# Side-chain substitutions in a minibinder against Vibrio acylphosphatase

The target was acylphosphatase from Vibrio.

Target sequence: MDRSHRIFLVTGHVQCVGFRYSTRIRAMDLDLTGYAKNLNNGDVEVLAVGNSANIEKLHTWLHKGPDTAIVERVAEQDAAGIKIDDTNSRYFQVL

Starting binder sequence: MSRAERLFAALKRATRIFREARKKGENKREVAERLYKEYPDAREVFPSAEEVLEFYKDVVENQ

Structure prediction before any mutation:
């Protein structure tokens, strides 16, 4: 099985514009789990868990996002310390 | 219409419903519960009526 997990930091006008909820819909369509989490600095952190090719499709989509958002940057973060648990392996959460 | 397109449309509809309800002074929790119970597409996007209410607070109230 070609499964993995990756973390992306999304910068721009990406909070309070439906970005996390739109990301969940796209992730569900791609059979991905994980989360989209608002950070205190205005960024959104995205964990994507599942098929590696589908994570890359989500990664590409994150550069655009929904029409209501203005995405300025998508940066991949080090995922080595992230624990995959019962929740983030079953659901795509909005946090 | 694909599933993703239908669910993106569901987010737009929820936003419009909440904006209209706010103008009428309707109770936001009651609106969230009604939307969740009566709109099947909302139940595919939101795991609970509580998250529908959190969506409203996030997107419509700008809190």
């Amino acid at each position: 099985m070609d499964r993995s997990h990756r973390i992306f930091l999304v910068t721009g006008h990406v909070q309070c514009v439906g970005f996390r909820y739109s990301t969940r819909i796209r992730a569900m369509d791609l059979d991905l789990t994980g989360y989209a989490k608002n950070l205190n600095n205005g960024d959104v952190e995205v964990l994507a868990v599942g098929n590696s090719a589908n994570i890359e499709k989500l990664h590409t989509w994150l550069h655009k996002g929904p029409d209501t958002a203005i995405v300025e940057r998508v940066a991949e973060q080090d995922a080595a310390g992230i624990k995959i648990d019962d929740t983030n392996s079953r659901y795509f959460q909005v946090l | 219409m694909s599933r993703a397109e239908r669910l993106f449309a569901a987010l737009k509809r929820a936003t419009r419903i909440f904006r209209e309800a706010r103008k009428k002074g309707e109770n936001k929790r009651e609106v969230a519960e009604r939307l969740y119970k009566e709109y099947p597409d909302a139940r595919e996007v939101f795991p609970s009526a509580e998250e529908v209410l959190e969506f409203y607070k996030d997107v419509v109230e700008n809190q």

Every structure and binding outcome described here was computed rather than measured.

## 1. R3M and L7F

As a result of R3M and L7F, predicted affinity fell sharply. In the binder's first helix, R3 had grazed target M28, and L7 had rested against target I25. The variant could not be placed reliably on the target. Phenylalanine may have been too bulky for the space leucine filled, but its effect could not be separated from that of R3M. The starting design remained the current lead.

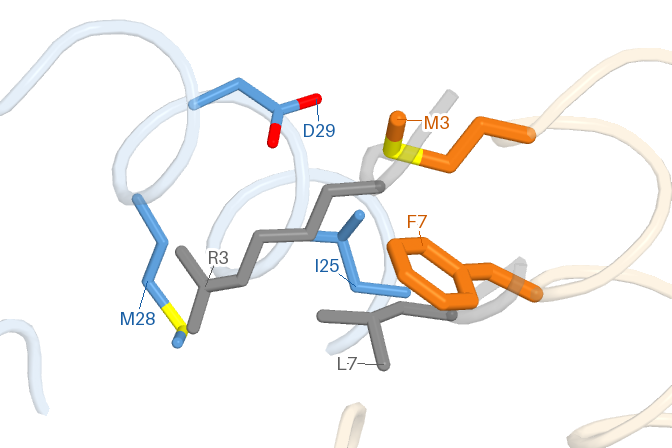
R3M and L7F near target I25, M28 and D29, with old side chains in gray, new ones in orange and target residues in blue. Throughout, dashed lines are the polar contacts of just the one model drawn; a bond that most other predictions lack is treated as absent in the text.

## 2. A4D and F55N

Following A4D and F55N, the modelled complex was much less stable. Binder A4 had lain against target D29, whereas D4 formed a salt bridge with target R26. In the fourth helix, N55 kept the contact F55 had made with target Y21, and added packing on target C16 and a hydrogen bond to the target G18 backbone.

However, the binder shifted: its F8 left target S22 and I25, and its L11 left target Y21, both settling against target P66. The new polar contacts apparently did not make up for the displaced packing, and the variant was dropped.

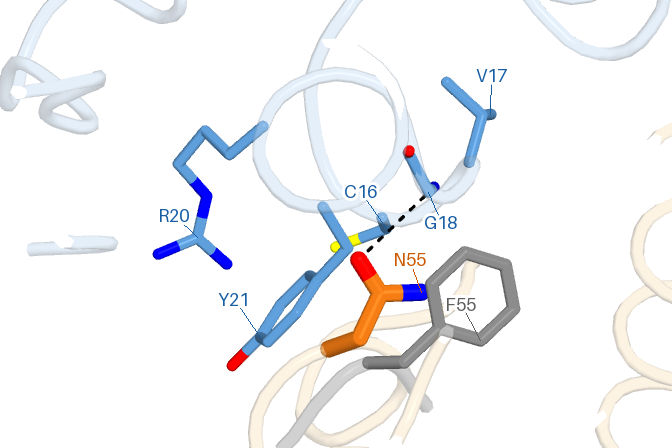
F55N near target C16, G18 and Y21, with the old binder laid onto the new pose.

## 3. P47Q and F55T

Introducing P47Q and F55T into the binder greatly decreased its predicted affinity. Loop residue P47 had brushed target R24, while Q47 found no lasting partner. T55 still met target Y21, and its backbone hydrogen-bonded to those of target V17 and G18. The pose moved again, taking binder V45 from target I25 to Y21 and breaking the salt bridge between binder D58 and target R20. The large F55 ring may have helped hold the original orientation. Neither substitution was kept.

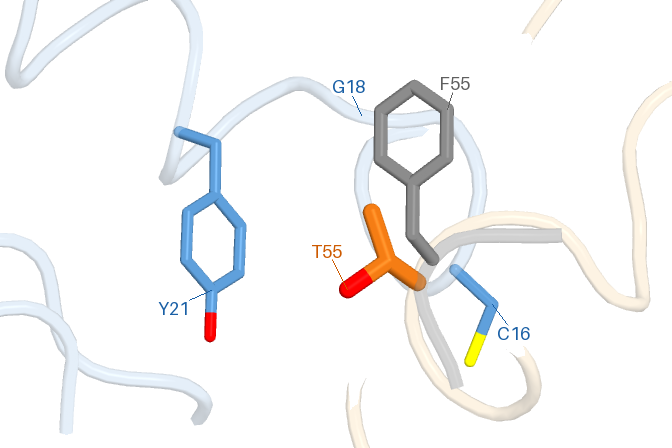
F55T near target C16, G18 and Y21, with the old binder superimposed on the new pose.

## 4. A4L and L7P

With A4L and L7P, computed binding deteriorated relative to the current lead, which was retained. Binder positions 4 and 7 still met target D29 and I25, respectively, and new contacts appeared, including a salt bridge from binder R3 to target D29. The contacts therefore did not explain the loss. Proline lacks the backbone amide hydrogen used in helical hydrogen bonding, so P7 may have strained the first helix.

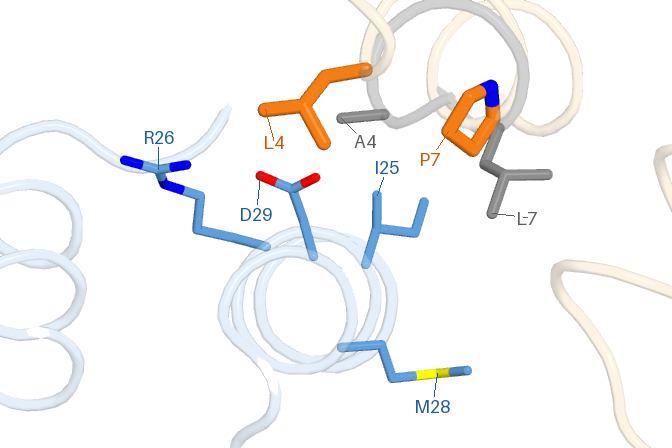
A4L and L7P beside target I25, R26, M28 and D29.

## 5. L7K and F46Y

L7K and F46Y, when placed in the current lead, seemed strongly unfavorable to predicted binding and were discarded. Binder L7 had packed against target I25 and binder F46 against target Y21, but the variant had no dependable pose. Lysine would bring a charge to a hydrophobic contact, and tyrosine would add a hydroxyl needing both room and a partner. Either could have contributed.

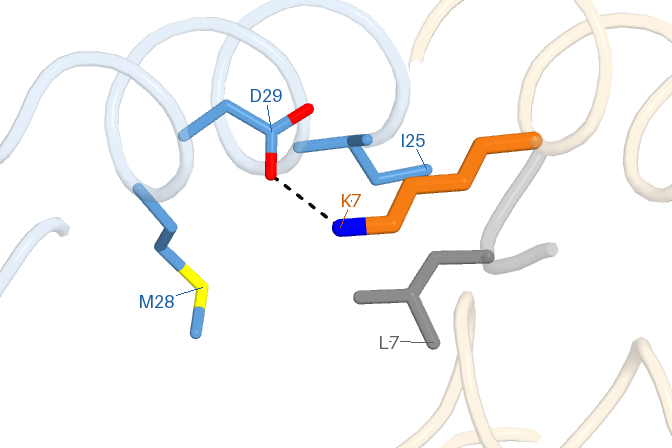
L7K beside target I25, M28 and D29.

## 6. L11F and D58Y

Predicted affinity after L11F and D58Y stood far below that of the current lead, which stayed unchanged. Binder L11 had nestled against target Y21 and I25, while binder D58 had paired with target R20. No convincing complex emerged for the variant. Crowding at position 11 and the loss of negative charge at position 58 were both plausible causes.

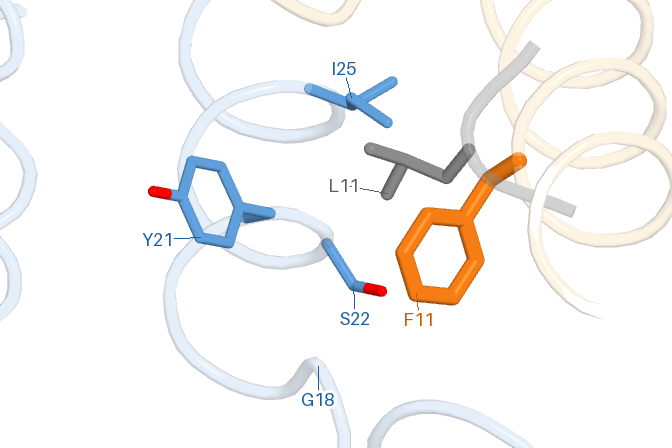
L11F among target G18, Y21, S22 and I25.

## 7. E44D and P47D

As a result of E44D and P47D, computed affinity dropped steeply. Binder position 44 stayed in marginal contact with target M28, and D47 formed a salt bridge with target R24, which P47 had only skimmed. These contacts did not account for the decline. Proline may have helped shape the loop, and aspartate suits a helix less well than glutamate, so the cost could have been in the binder's own structure. The pair was set aside.

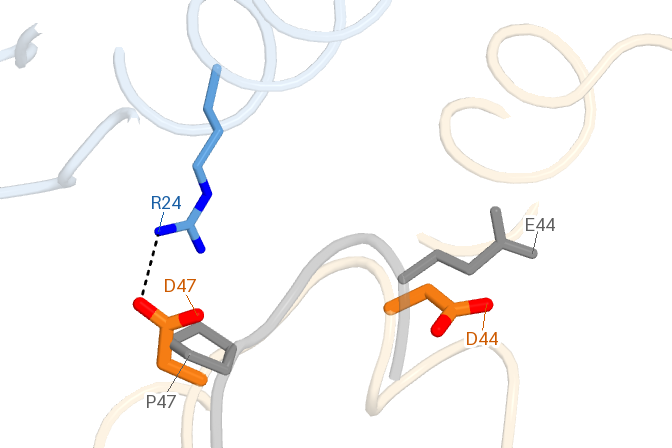
E44D and P47D shown with target R24.

## 8. F46K and D58I

Following F46K and D58I, the complex was predicted to be far less stable, and the current lead was kept. The substitutions removed the binder ring that had leaned on target Y21 and the carboxylate that had paired with target R20. The variant's placement was too uncertain to assign new contacts, but lysine seemed a poor replacement for aromatic packing, and isoleucine could not form a salt bridge.

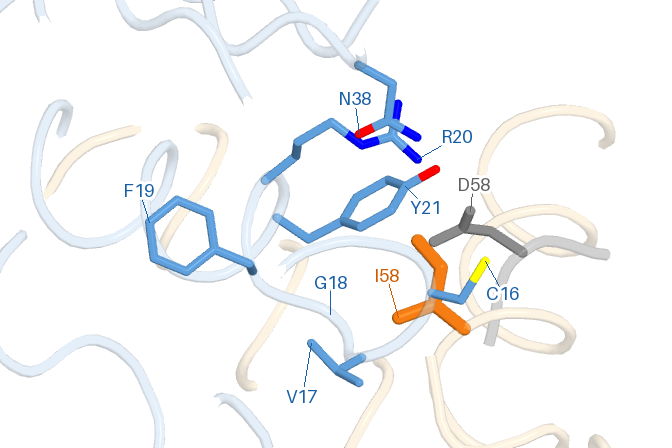
D58I near target C16, G18, R20 and Y21, with the variant laid onto the earlier design's pose.

## 9. V45I and E54D

Introducing V45I and E54D increased the binder's predicted affinity. In the third helix, I45 preserved valine's backbone hydrogen bond to target R24 and its packing against target I25. Binder D54, like E54, made only glancing contact with target Y21, while binder D58 gained packing against that ring.

Isoleucine keeps valine's branched shape and adds a carbon, which may have filled the space beside target I25 more snugly, although neither substitution was tested alone. This variant became the current lead.

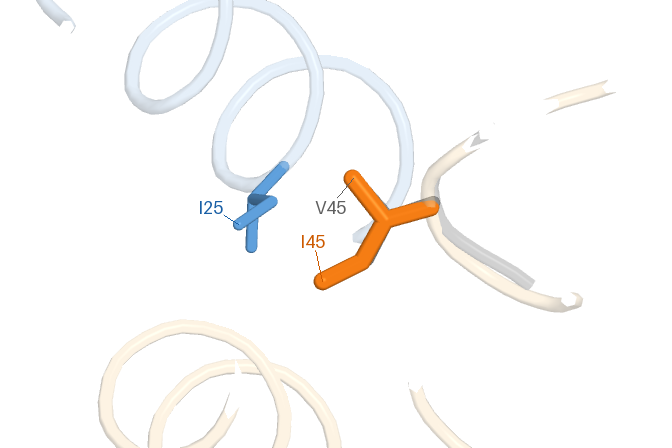
V45I beside target I25.

## 10. F46L and F55V

With F46L and F55V, modelled binding deteriorated severely relative to the new lead, and neither was adopted. Both binder phenylalanines had packed against target Y21, and without them no trustworthy pose was found. Leucine and valine are also hydrophobic, so the result suggested that size or a flat aromatic face mattered at one or both positions.

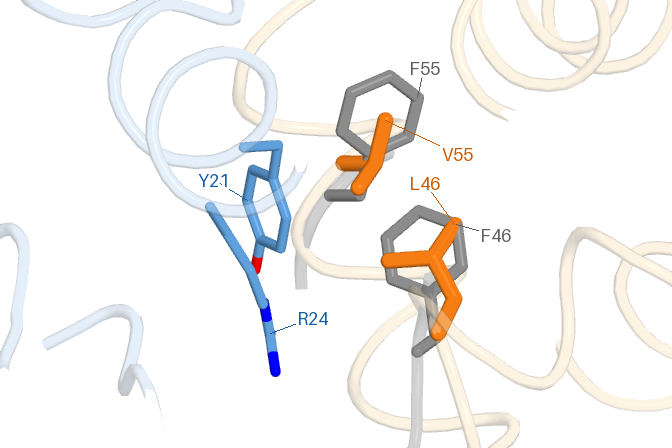
F46L and F55V near target Y21 and R24.

## 11. E51G and D58V

E51G and D58V, placed in the current lead, appeared highly unfavorable to computed binding and were dropped. Binder E51 had formed a salt bridge with target R24, and binder D58 had paired with target R20 while touching target Y21. The variant gave no well-defined complex. Removing the acids that faced these arginines was a likely cause, and glycine may also have loosened the fourth helix.

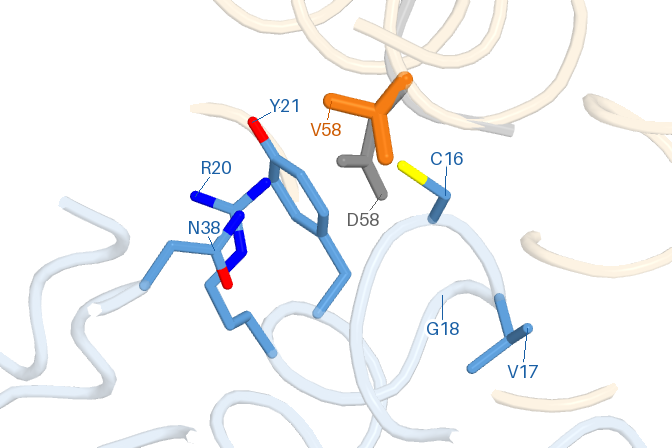
D58V near target C16, G18, R20 and Y21.

## 12. V59T and Q63E

Predicted affinity after V59T and Q63E stood about level with that of the current lead. Binder T59, like V59, lay at the fringe of target C16, V17 and G18. Binder E63 lost the hydrogen bond Q63 had made to the target C16 backbone, and binder D58 no longer packed against target Y21. Those contacts seemed dispensable in this setting. The lead was not replaced.

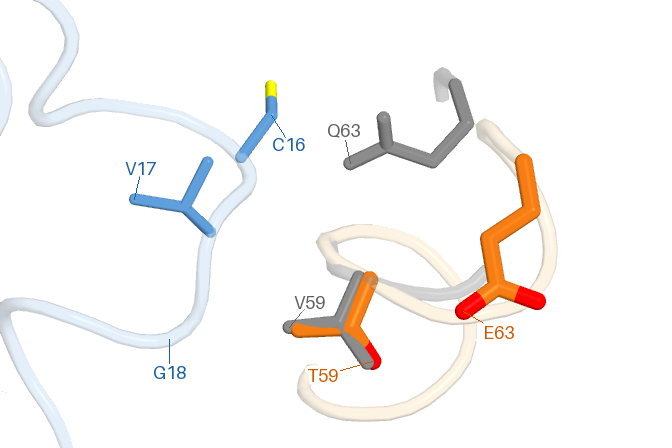
V59T and Q63E beside target C16, V17 and G18.

## 13. E44Y and Q63N

As a result of E44Y and Q63N, expected affinity decreased greatly, and the variant was discarded. Binder Y44 packed against target M28, which E44 had scarcely reached. The shorter N63 lost the hydrogen bond to the target C16 backbone, while binder D58 gained one to the target G18 backbone. Variant 12 had lost the same bond to C16 without evident cost, so the contacts offered no clear explanation.

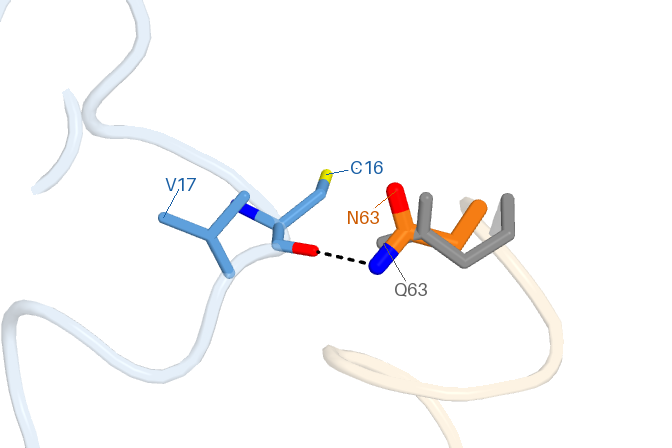
Q63N beside target C16 and V17.

## 14. A4V and D58F

Following A4V and D58F, the computed complex was much less stable, and the current lead stayed. Binder A4 had contacted target D29, and binder D58 had engaged target R20 and Y21. No reliable arrangement was found for the new residues. As in variants 6, 8 and 11, a hydrophobic or aromatic residue at position 58 coincided with an unresolved pose, pointing to a need for the aspartate, although another substitution was present each time.

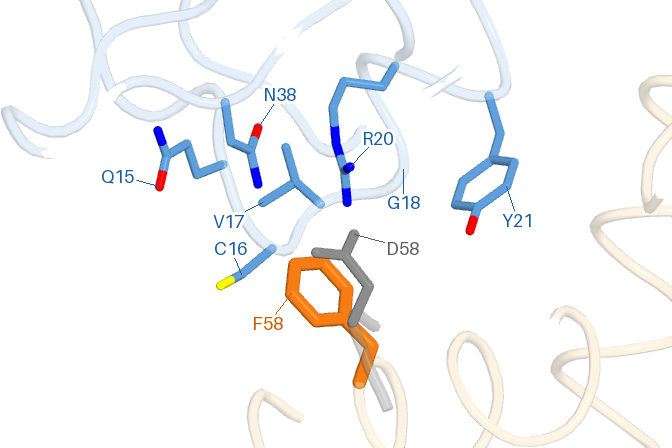
D58F near target C16, G18, R20, Y21 and N38.

## 15. I45M and E51D

Introducing I45M and E51D sharply decreased predicted affinity, so both were left behind. Binder M45 retained the backbone hydrogen bond to target R24 and the packing against target I25, and the binder F55 backbone gained a hydrogen bond to target Y21. Binder D51, however, lost the salt bridge with target R24 and merely grazed Y21. Aspartate has glutamate's charge but is a carbon shorter, so reach may have mattered. Methionine's flexibility could also have carried a cost.

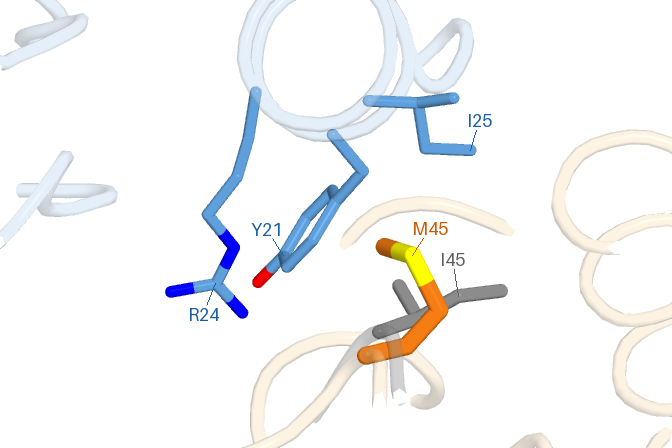
I45M near target Y21, R24 and I25.

## 16. E51Q and F55Y

With E51Q and F55Y, predicted binding deteriorated relative to the current lead, which was retained. Binder Q51 exchanged the salt bridge with target R24 for hydrogen bonding and packing with target Y21, and binder Y55 stayed against that ring. Binder D54 gained a hydrogen bond to target Y21, while binder D58 gained one to the target G18 backbone but lost its packing on Y21. Glutamine has glutamate's length without its charge, so variants 15 and 16 together suggested that position 51 needed both.

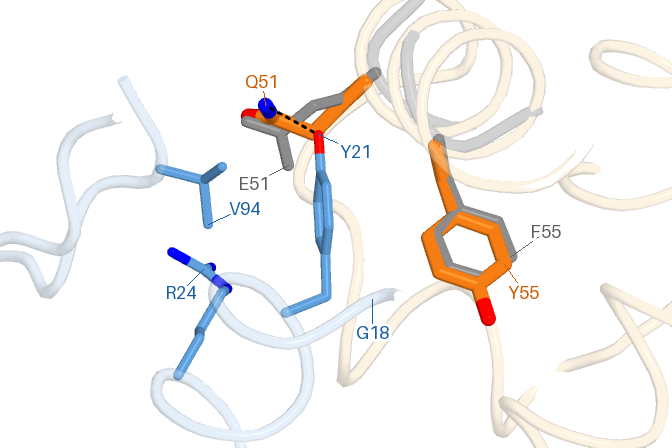
E51Q and F55Y near target G18, Y21, R24 and V94.

## 17. A4P and L35I

A4P and L35I, when placed in the current lead, seemed favorable to predicted binding. Binder P4 rested against target D29 as alanine had, and position 35, in the second helix, had no persistent target contact before or after. Binder D58 gained hydrogen bonds to the backbones of target C16 and G18.

Proline is usually tolerated better in a helix's first turn than farther along, which may distinguish P4 from the earlier P7. Either substitution could have subtly adjusted how the binder sat. Both were carried forward in the new lead.

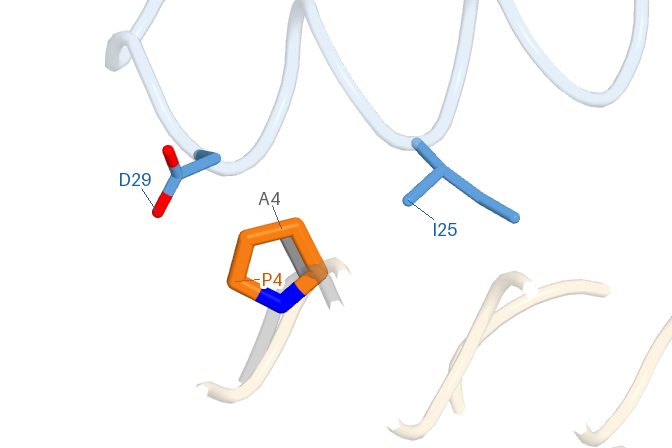
A4P near target I25 and D29.

## 18. E51H and D58S

Computed affinity after E51H and D58S stood far below that of the current lead, and neither was kept. Binder H51 made a backbone hydrogen bond to target Y21, but the salt bridge with target R24 was gone. Binder S58 only brushed target C16, V17 and R20, losing the aspartate's salt bridge, packing and hydrogen bonds to the target backbone. A new hydrogen bond from binder D54 to target Y21 apparently could not compensate.

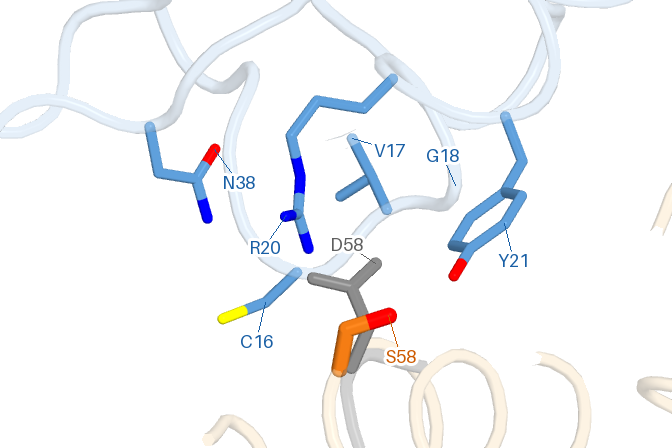
D58S near target C16, V17, G18, R20 and Y21.

## What the predictions favored

The best design overall was variant 17, which carried A4P, L35I, V45I and E54D. Its predicted binding was far better than that of the starting design, and its interface was modelled with confidence.

Final binder sequence: MSRPERLFAALKRATRIFREARKKGENKREVAERIYKEYPDAREIFPSAEEVLDFYKDVVENQ

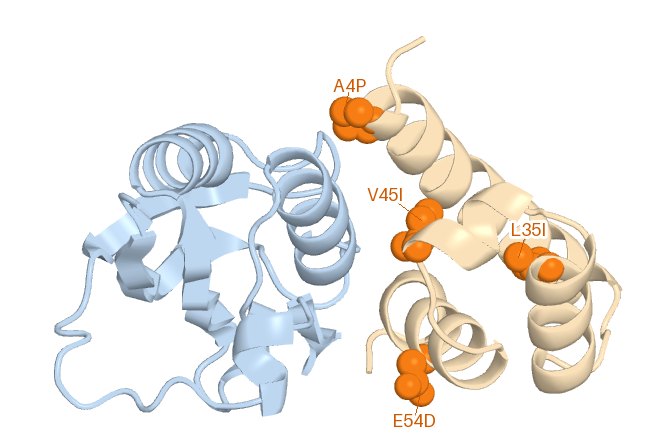
The whole final complex, with the target in pale blue, the binder in pale orange and side chains that differ from the start as orange spheres.

Because substitutions came in pairs, the preferences at single positions were inferences. The predictions favored hydrophobic cover over the target helix bearing Y21 and I25. Binder L7, F8, L11 and I45 lay against target I25, while binder L11, F46 and F55 met target Y21. The best combination had leucines at 7 and 11, phenylalanines at 46 and 55, and isoleucine at 45; F8 was never varied. At the edges, binder P4, V59 and N62 touched target D29, V17 and C16, respectively.

The predictions also favored well-placed acids opposite the target's arginines: glutamate at binder position 51, long enough to reach target R24, and aspartate at 58, pairing with target R20 and hydrogen-bonding to the backbone of the neighboring target loop. Every variant that replaced either acid fared worse.

The changes to avoid, on these predictions, were shortening or neutralizing the acid at 51, replacing the one at 58, removing the rings at 46 and 55, adding bulk at 7 or 11, and putting a charge or proline at 7. Extra polar contacts elsewhere did not rescue variants that lost the central packing or either salt bridge.